# Reading a binder interface on a PAS domain, one edit at a time

The target is a PAS domain-containing protein from Skermanella aerolata, and the sequence here may be one domain of it. PAS domains are widespread sensing and signaling modules. The binder is a 65-residue miniprotein.

Target sequence: MLSYRTDVVSGLFEQAEHVCLPDSPLRSATASRLRDWWWREAERGLPRKQRFDVLEHFDAAPDLFLVEVLPDDEFRTRLIGEHAKAHVEAGRLGAVLRWNDPQAFRQVLWRYYNRVVTERCPMMCVGDVHYAATKSRLYEGLDCPLSTDGTHVTHILGVLTVF

Starting binder sequence: MTVEEFIERMLKVPEIRDLSTEQKKKAVFAEAKKLGIISDDGDESLLTEEEAQRLVDLYDKKLKE

Computed backbone of the complex, before any changes:
């Protein structure tokens, strides 16, 4: 039986964000290992999507998601692990995120992803997950720019941890 | 879960042992979906065919031990 959660907007409500430097503290061990991988790869240029080996990050896989950078500064989530999926708004997978999304929290998300692209380095964020109007949990995100061609940020690889 | 824990789960399913390499890869994808490691409804997969083959190779190595 489905619950009465039909049209209440569940989602990630960001409270703070900042660049994730090599020594920036993260609560999530899986996010910390992804940060370390990214900065190690960055020694040789913009990290390549093709070099990410999920078997080296297997315990993080259910919490991972991959965002495609589209033309005109738009984004689309192409895949999402089942743990991460449980915490995001309905329709996140496959929908195009634009700067003028009708929902304010998605406009914040757009600005955050755009910043990952323009900074060309990982960003971290914290905020609240809203499942229903009266219920929330804290989250931590790490979002890493990746490139298929070594020049353009073509993807964002994210880890979402909920506490 | 670690890769080692994933392989151990596959080793506990006796029907996998006698499968062909291609059928073992399908079992890897099926188990990964069941465990939430990859999504049933995404149009891309974090687990590539090459990575699935590496898991089959590890499974086969452990099976021989």

Structures and outcomes alike are computed, and no experiment has checked them.

## The site on the target

The site mixes greasy and charged surface. Target residues Phe52, Val54, Leu55, Phe58, Ala61, Leu64, Leu66 and Leu79 offer hydrophobic contact. Around them sit the acids Asp53, Asp59 and Glu82 and the bases Lys49, Arg78 and Lys85. The starting binder meets this surface with its first helix, a long middle loop and its last helix. Each trial below changes the best design so far.

## The middle loop at Phe58

Trial 1: what happens when two loop residues of the binder change together, Ile37 to Phe and Glu44 to Leu?

Prediction: the pair is expected to hurt, and the best design so far stays as it was. Ile37 packs against the target's Phe58; Phe37 keeps that contact and adds Val54 and Ala61. Glu44 only grazes Leu66, Arg78 and Leu79, while Leu44 packs on Arg78. One possible reason is that Leu44 gives up a negative charge beside a positive one.

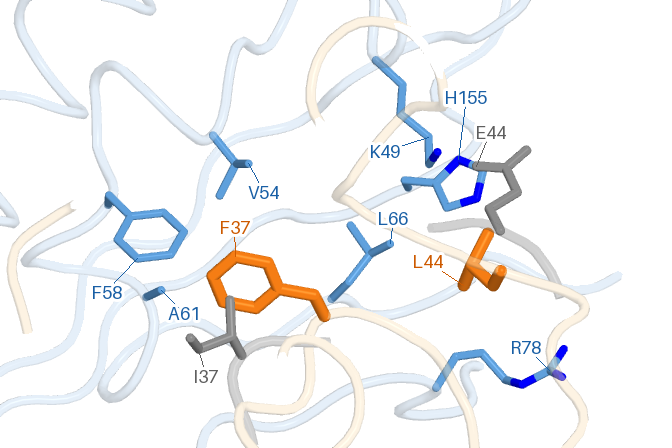
Ile37 to Phe and Glu44 to Leu, with the old side chains in gray, the new ones in orange and target residues including Phe58, Ala61 and Arg78 in blue. In every panel, a dashed line is a polar contact in that particular model; only those that persist from model to model count as bonds in the text.

## The outer helices

Trial 2: can the binder trade Phe6 for Ala on its first helix and Arg54 for Tyr on its last?

Prediction: the double edit is much less likely to bind, by the model, and is not kept. Phe6 packs on the target's Phe58, and Arg54 forms a salt bridge with Asp53 while packing on Leu55. With both changed, the binder has no clear placement, so no new contacts can be read. Ala is far smaller than Phe, and Tyr lacks Arg's positive charge; either loss could matter, and the trial cannot separate them.

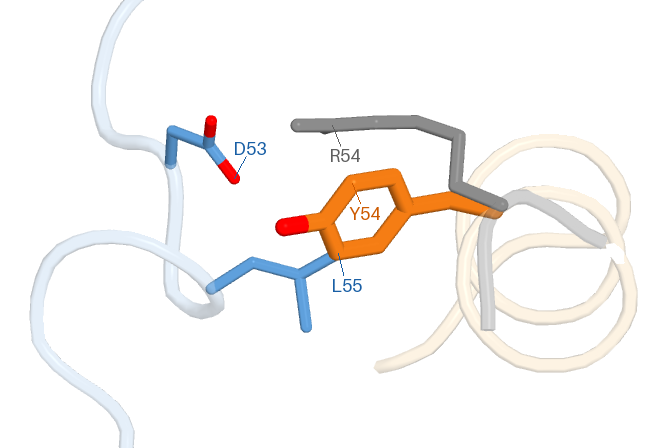
Arg54 to Tyr, shown with the target's Asp53 and Leu55.

Trial 3: what if Leu55, on the binder's last helix, becomes Asn?

Prediction: this single edit is expected to make a far weaker binder, so Leu55 stays. It packs on the target's own Leu55, a greasy pairing. Asn is polar and probably a poor match there, though the variant's placement is too uncertain to show what replaces the contact.

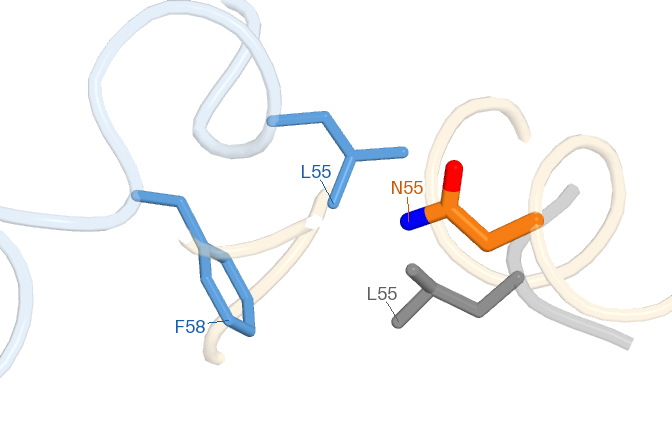
Leu55 to Asn, shown with the target's Leu55 and Phe58.

Trial 4: does the same swap, Leu to Asn, work at position 47, in the loop just before that helix?

Prediction: it is predicted to bind far worse, and Leu47 remains. That is more than the contacts explain, since Leu47 touches the target's Val54 and Leu55 only lightly. The model finds no dependable pose for the variant, so the cause stays open.

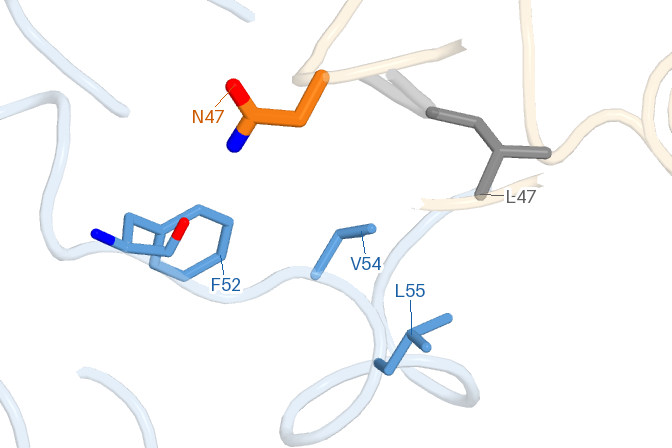
Leu47 to Asn, shown with the target's Phe52, Val54 and Leu55.

## From the middle loop to Asp53

Trial 5: how does the loop take Asp41 to Asn together with Leu46 to Asp?

Prediction: the pair is predicted to impair binding severely, and neither edit is carried forward. Asp41 forms a salt bridge with the target's Lys85 but also lies near Glu82, a like charge. Leu46 packs on Leu64 and Leu79. A charged Asp46 is likely to suit those leucines badly, but the two edits arrive together and the new pose is unclear.

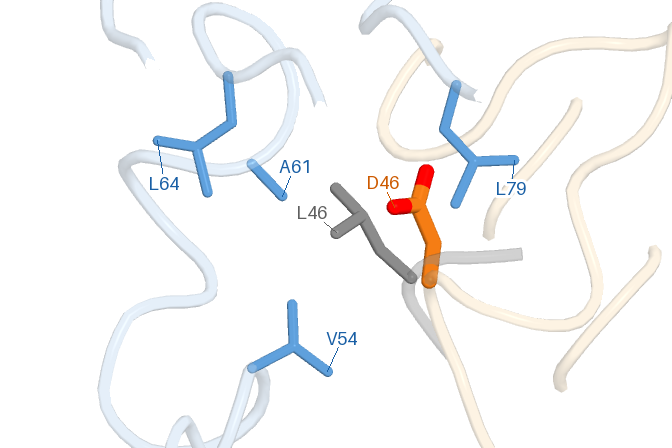
Leu46 to Asp, shown with the target's Val54, Ala61, Leu64 and Leu79.

Trial 6: what does Ile37 to Phe do on its own?

Prediction: it leaves expected binding about where it was, so the best design so far does not change. Phe37 still packs on the target's Phe58 and adds Ala61. Elsewhere contacts trade places: Asp41 swaps its salt bridge with Lys85 for one with Arg78, and the backbone hydrogen bond to Glu82 moves from Gly36 to Leu35. Set beside trial 1, this suggests that Leu44 brought the loss there, at least in company with Phe37.

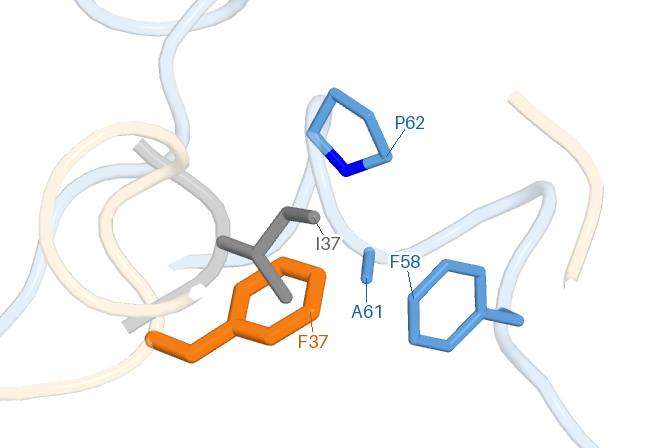
Ile37 to Phe, shown with the target's Phe58, Ala61 and Pro62.

Trial 7: what if Glu51, on the binder's last helix, becomes Gln?

Prediction: the edit is predicted to bind better, and Gln51 is carried forward. Glu51 packs on the target's Val54 and Leu55 and hydrogen-bonds to the backbone of Val54, but sits close to Asp53, another negative charge. Gln51 hydrogen-bonds to Asp53 and keeps the Leu55 contact. Removing the like-charge clash is the likely gain, since Gln is nearly the same size but neutral.

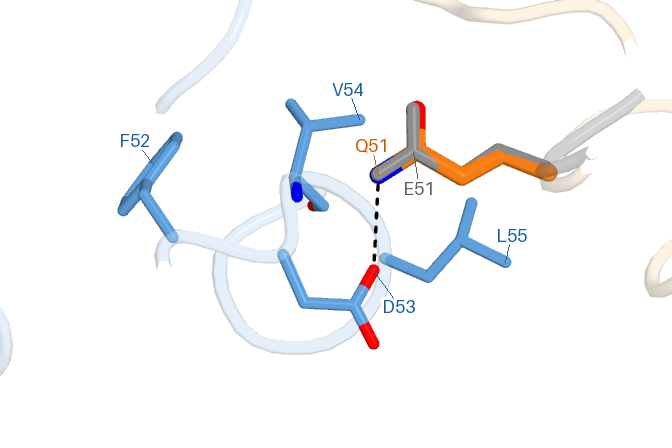
Glu51 to Gln, shown with the target's Phe52, Asp53, Val54 and Leu55.

## The loop near Arg78 and Glu82

Trial 8: would Ser39, in the middle loop, do better as Val?

Prediction: Val39 is expected to make a weaker binder, and Ser39 stays. The hydrogen bond from Ser39 to the target's Glu82 disappears, replaced by packing on Arg78 and Leu79. Asp41 also loses its salt bridge with Lys85. Val cannot make a side-chain hydrogen bond, which may explain part of the cost.

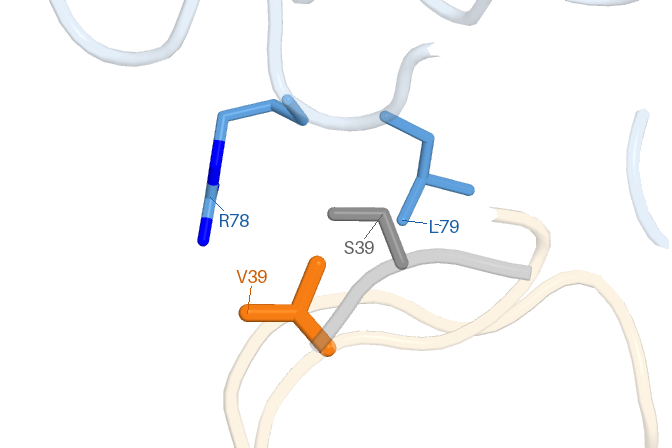
Ser39 to Val, shown with the target's Arg78 and Leu79.

Trial 9: what follows from Met1 to Phe and Ile37 to Arg, made together?

Prediction: the model rates this pair less likely to bind, and it is dropped. Residue 1 keeps its backbone hydrogen bond with the target's Asp59. Ile37 gives up its packing on Phe58, and Arg37 ends up near Lys85. Two positive charges repel, so Arg37 is the likelier problem, though no variant isolates it.

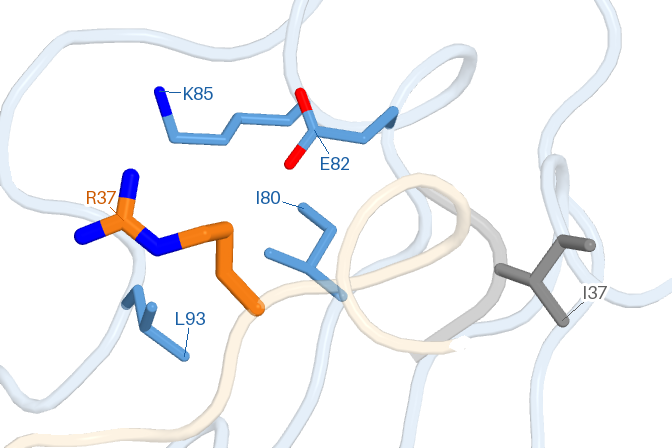
Ile37 to Arg, shown with the target's Ile80, Glu82, Lys85 and Leu93.

## The greasy patch around Leu79

Trial 10: can two hydrophobic residues be exchanged for two others, Ile37 to Leu and Leu46 to Met?

Prediction: the pair is predicted to improve binding, and both edits are carried forward. Ile37 packs on the target's Phe58; Leu37 packs on Val54 and Ala61 instead, while Met1 and Leu35 now cover Phe58. Leu46 touches Val54, Ala61, Leu64 and Leu79, whereas Met46 reaches Phe52, Leu64, Leu66, Leu79 and Leu157. Met is long and flexible, which may help it spread over the patch, but the credit belongs to the pair.

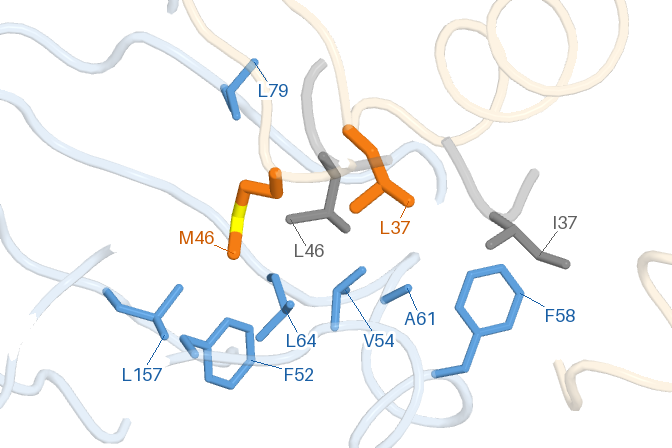
Leu46 to Met and Ile37 to Leu, shown with target residues including Phe52, Val54, Leu79 and Leu157.

Trial 11: how do Ser39 to Ile and Ser45 to Pro fare together in the loop?

Prediction: they are expected to hurt, and both serines stay. Ser39 now only brushes the target's Arg78 and Leu79; Ile39 packs on Glu82 and Lys85. Pro45 loses the light touch Ser45 had on Lys49, and Glu44 no longer packs on Leu66 and Leu79. A greasy Ile beside two charged residues is a plausible mismatch, but the edits are not separated.

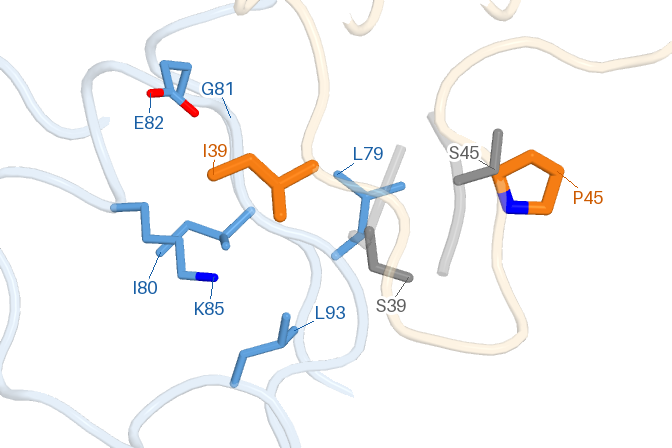
Ser39 to Ile and Ser45 to Pro, shown with target residues including Leu79, Glu82 and Lys85.

Trial 12: what if Lys34, on the third helix, becomes Tyr while Met46 becomes Val?

Prediction: the double edit is predicted to bind worse and is not kept. Residue 34 grazes the target's Glu82 either way. Met46 packs on Phe52, Leu64, Leu66, Leu79 and Leu157, but Val46 covers only Val54 and Leu79. The shorter side chain probably covers less of the patch, although Tyr34 may share the blame.

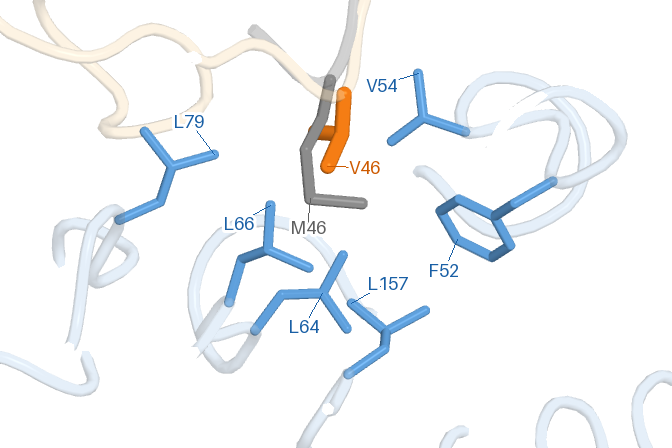
Met46 to Val, shown with target residues including Phe52, Leu66, Leu79 and Leu157.

Trial 13: can the loop carry Gly36 to Phe along with Met46 to Asn?

Prediction: this combination is much less likely to bind, by the model, and the best design so far stands. Phe36 gains packing on the target's Phe58, Ala61 and Leu79. Met46 gives up its broad hydrophobic contact, leaving Asn46 with a faint touch on Val54 and Leu79. Polar Asn is a likely poor fit for this patch, but Phe36 could also contribute.

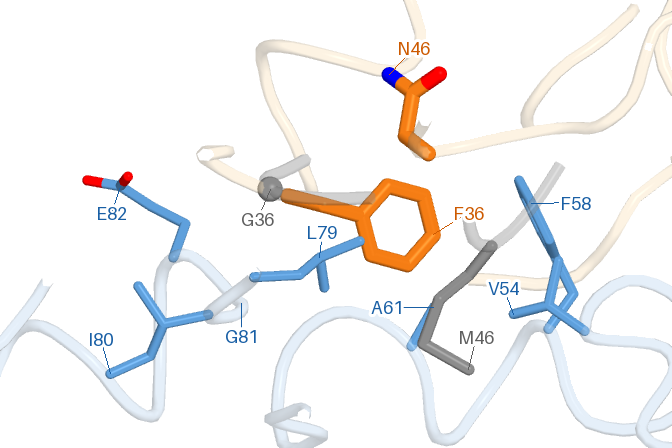
Gly36 to Phe and Met46 to Asn, shown with target residues including Phe58, Ala61 and Leu79.

Trial 14: what comes of Lys12 to Ala, on the first helix, with Met46 to Leu?

Prediction: the pair is expected to help, and both edits are carried forward. Neither Lys12 nor Ala12 has a lasting contact with the target. Leu46 keeps Phe52, Leu66 and Leu79 but loses the packing Met46 had on Leu64 and Leu157. The contacts therefore do not explain the gain, and it cannot be assigned to either edit.

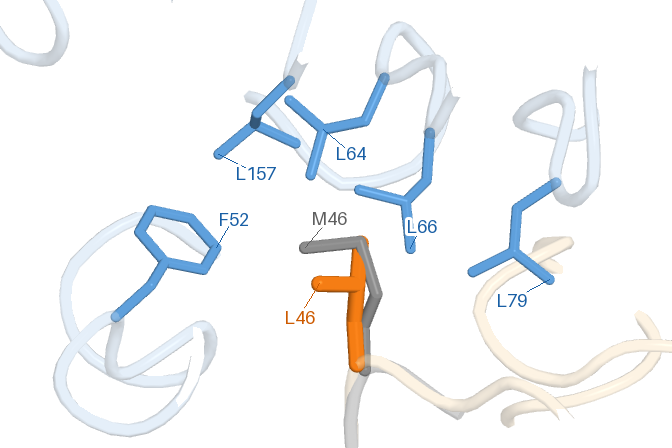
Met46 to Leu, shown with the target's Phe52, Leu64, Leu66, Leu79 and Leu157.

## Across Arg78, Asp53 and Phe58

Trial 15: what if Ser39 becomes Met and Gln51 goes back to Glu?

Prediction: the two together are predicted to bind far worse, so Ser39 and Gln51 stay. Met39 packs on the target's Arg78 and Leu79, which Ser39 barely reaches. Glu51 regains the hydrogen bond to Val54's backbone but loses the one to Asp53, and again sets like charges side by side. That repulsion fits trial 7, though Met39 may add to the loss.

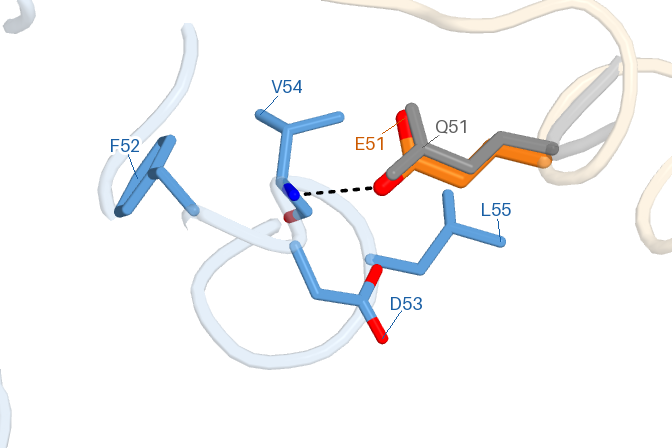
Gln51 to Glu, shown with the target's Phe52, Asp53, Val54 and Leu55.

Trial 16: how does Leu46 to Asp do alone?

Prediction: it is expected to be a far weaker binder, and Leu46 stays. Leu46 packs on the target's Phe52, Leu66 and Leu79, and a charged side chain probably cannot replace that greasy contact. The variant has no well-defined pose. In this background, Asp46 alone is enough for a large predicted loss.

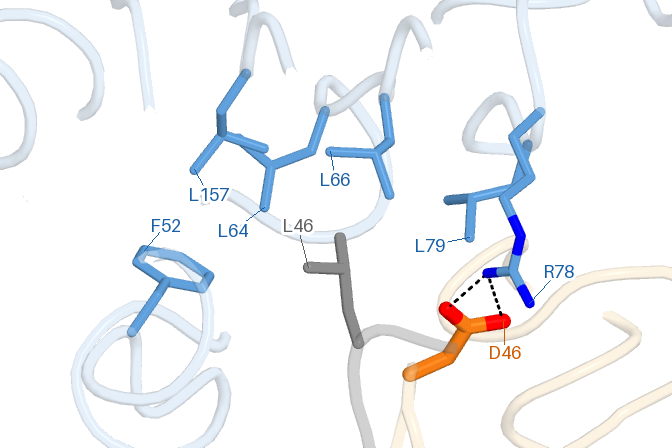
Leu46 to Asp, shown with target residues including Phe52, Leu66 and Leu79.

Trial 17: does Leu37 to Ile, a return to the starting residue, matter?

Prediction: it is predicted to impair binding greatly, and Leu37 stays. Leu37 packs on the target's Val54 and Ala61; Ile37 shifts to Phe58. Leu35 loses both its packing on Phe58 and its backbone hydrogen bond with Glu82. Leu and Ile are equally greasy and differ in shape, so shape is the likely issue.

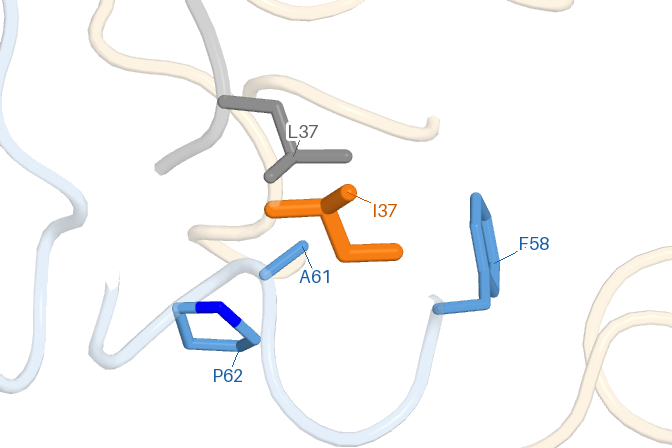
Leu37 to Ile, shown with the target's Phe58, Ala61 and Pro62.

## The final complex

The best design overall is the one from trial 14, and it is predicted to bind far better than the start. It differs by Lys12 to Ala, Ile37 to Leu and Glu51 to Gln; position 46 has returned to Leu.

Final binder sequence: MTVEEFIERMLAVPEIRDLSTEQKKKAVFAEAKKLGLISDDGDESLLTEEQAQRLVDLYDKKLKE

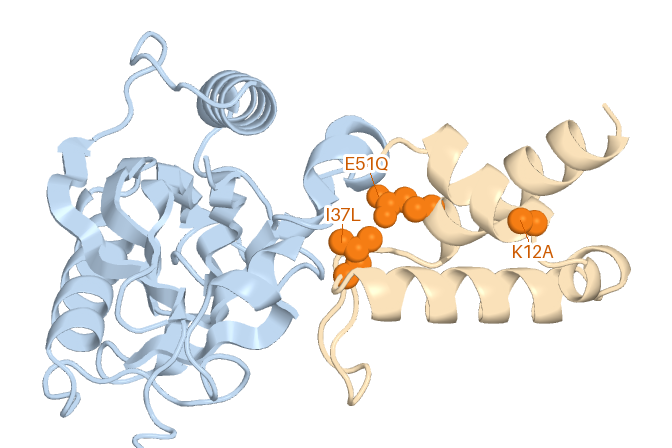
The whole final complex, with the target in pale blue, the binder in pale orange and the side chains that differ from the start as orange spheres.

## What this target wants from a binder

The predictions favor a greasy core with well-matched charges around it. At position 46 they favor Leu against the target's Phe52, Leu66 and Leu79. Asp is costly there even alone, while Val and Asn appear only in losing pairs. Position 37 favors Leu in the final design, where Ile alone costs a lot; in the starting design, Phe did no better than Ile. Leu47 and Leu55 are best left hydrophobic, since Asn at either one brings a large predicted loss.

Near the target's Asp53, the predictions favor a neutral Gln51 over Glu. Arg54 offers Asp53 a salt bridge, and Phe6 packs on Phe58; both look worth keeping, though they were tested only together. Glu44 meets Lys49, Arg78 and His155 in the final complex, and Leu there looks unhelpful. Ser39 is best kept: Val alone is predicted to be worse, and Ile and Met fail in pairs.

What to avoid, then, is a polar or charged residue in the greasy patch, a negative charge beside Asp53, and the assumption that more contacts always mean better predicted binding.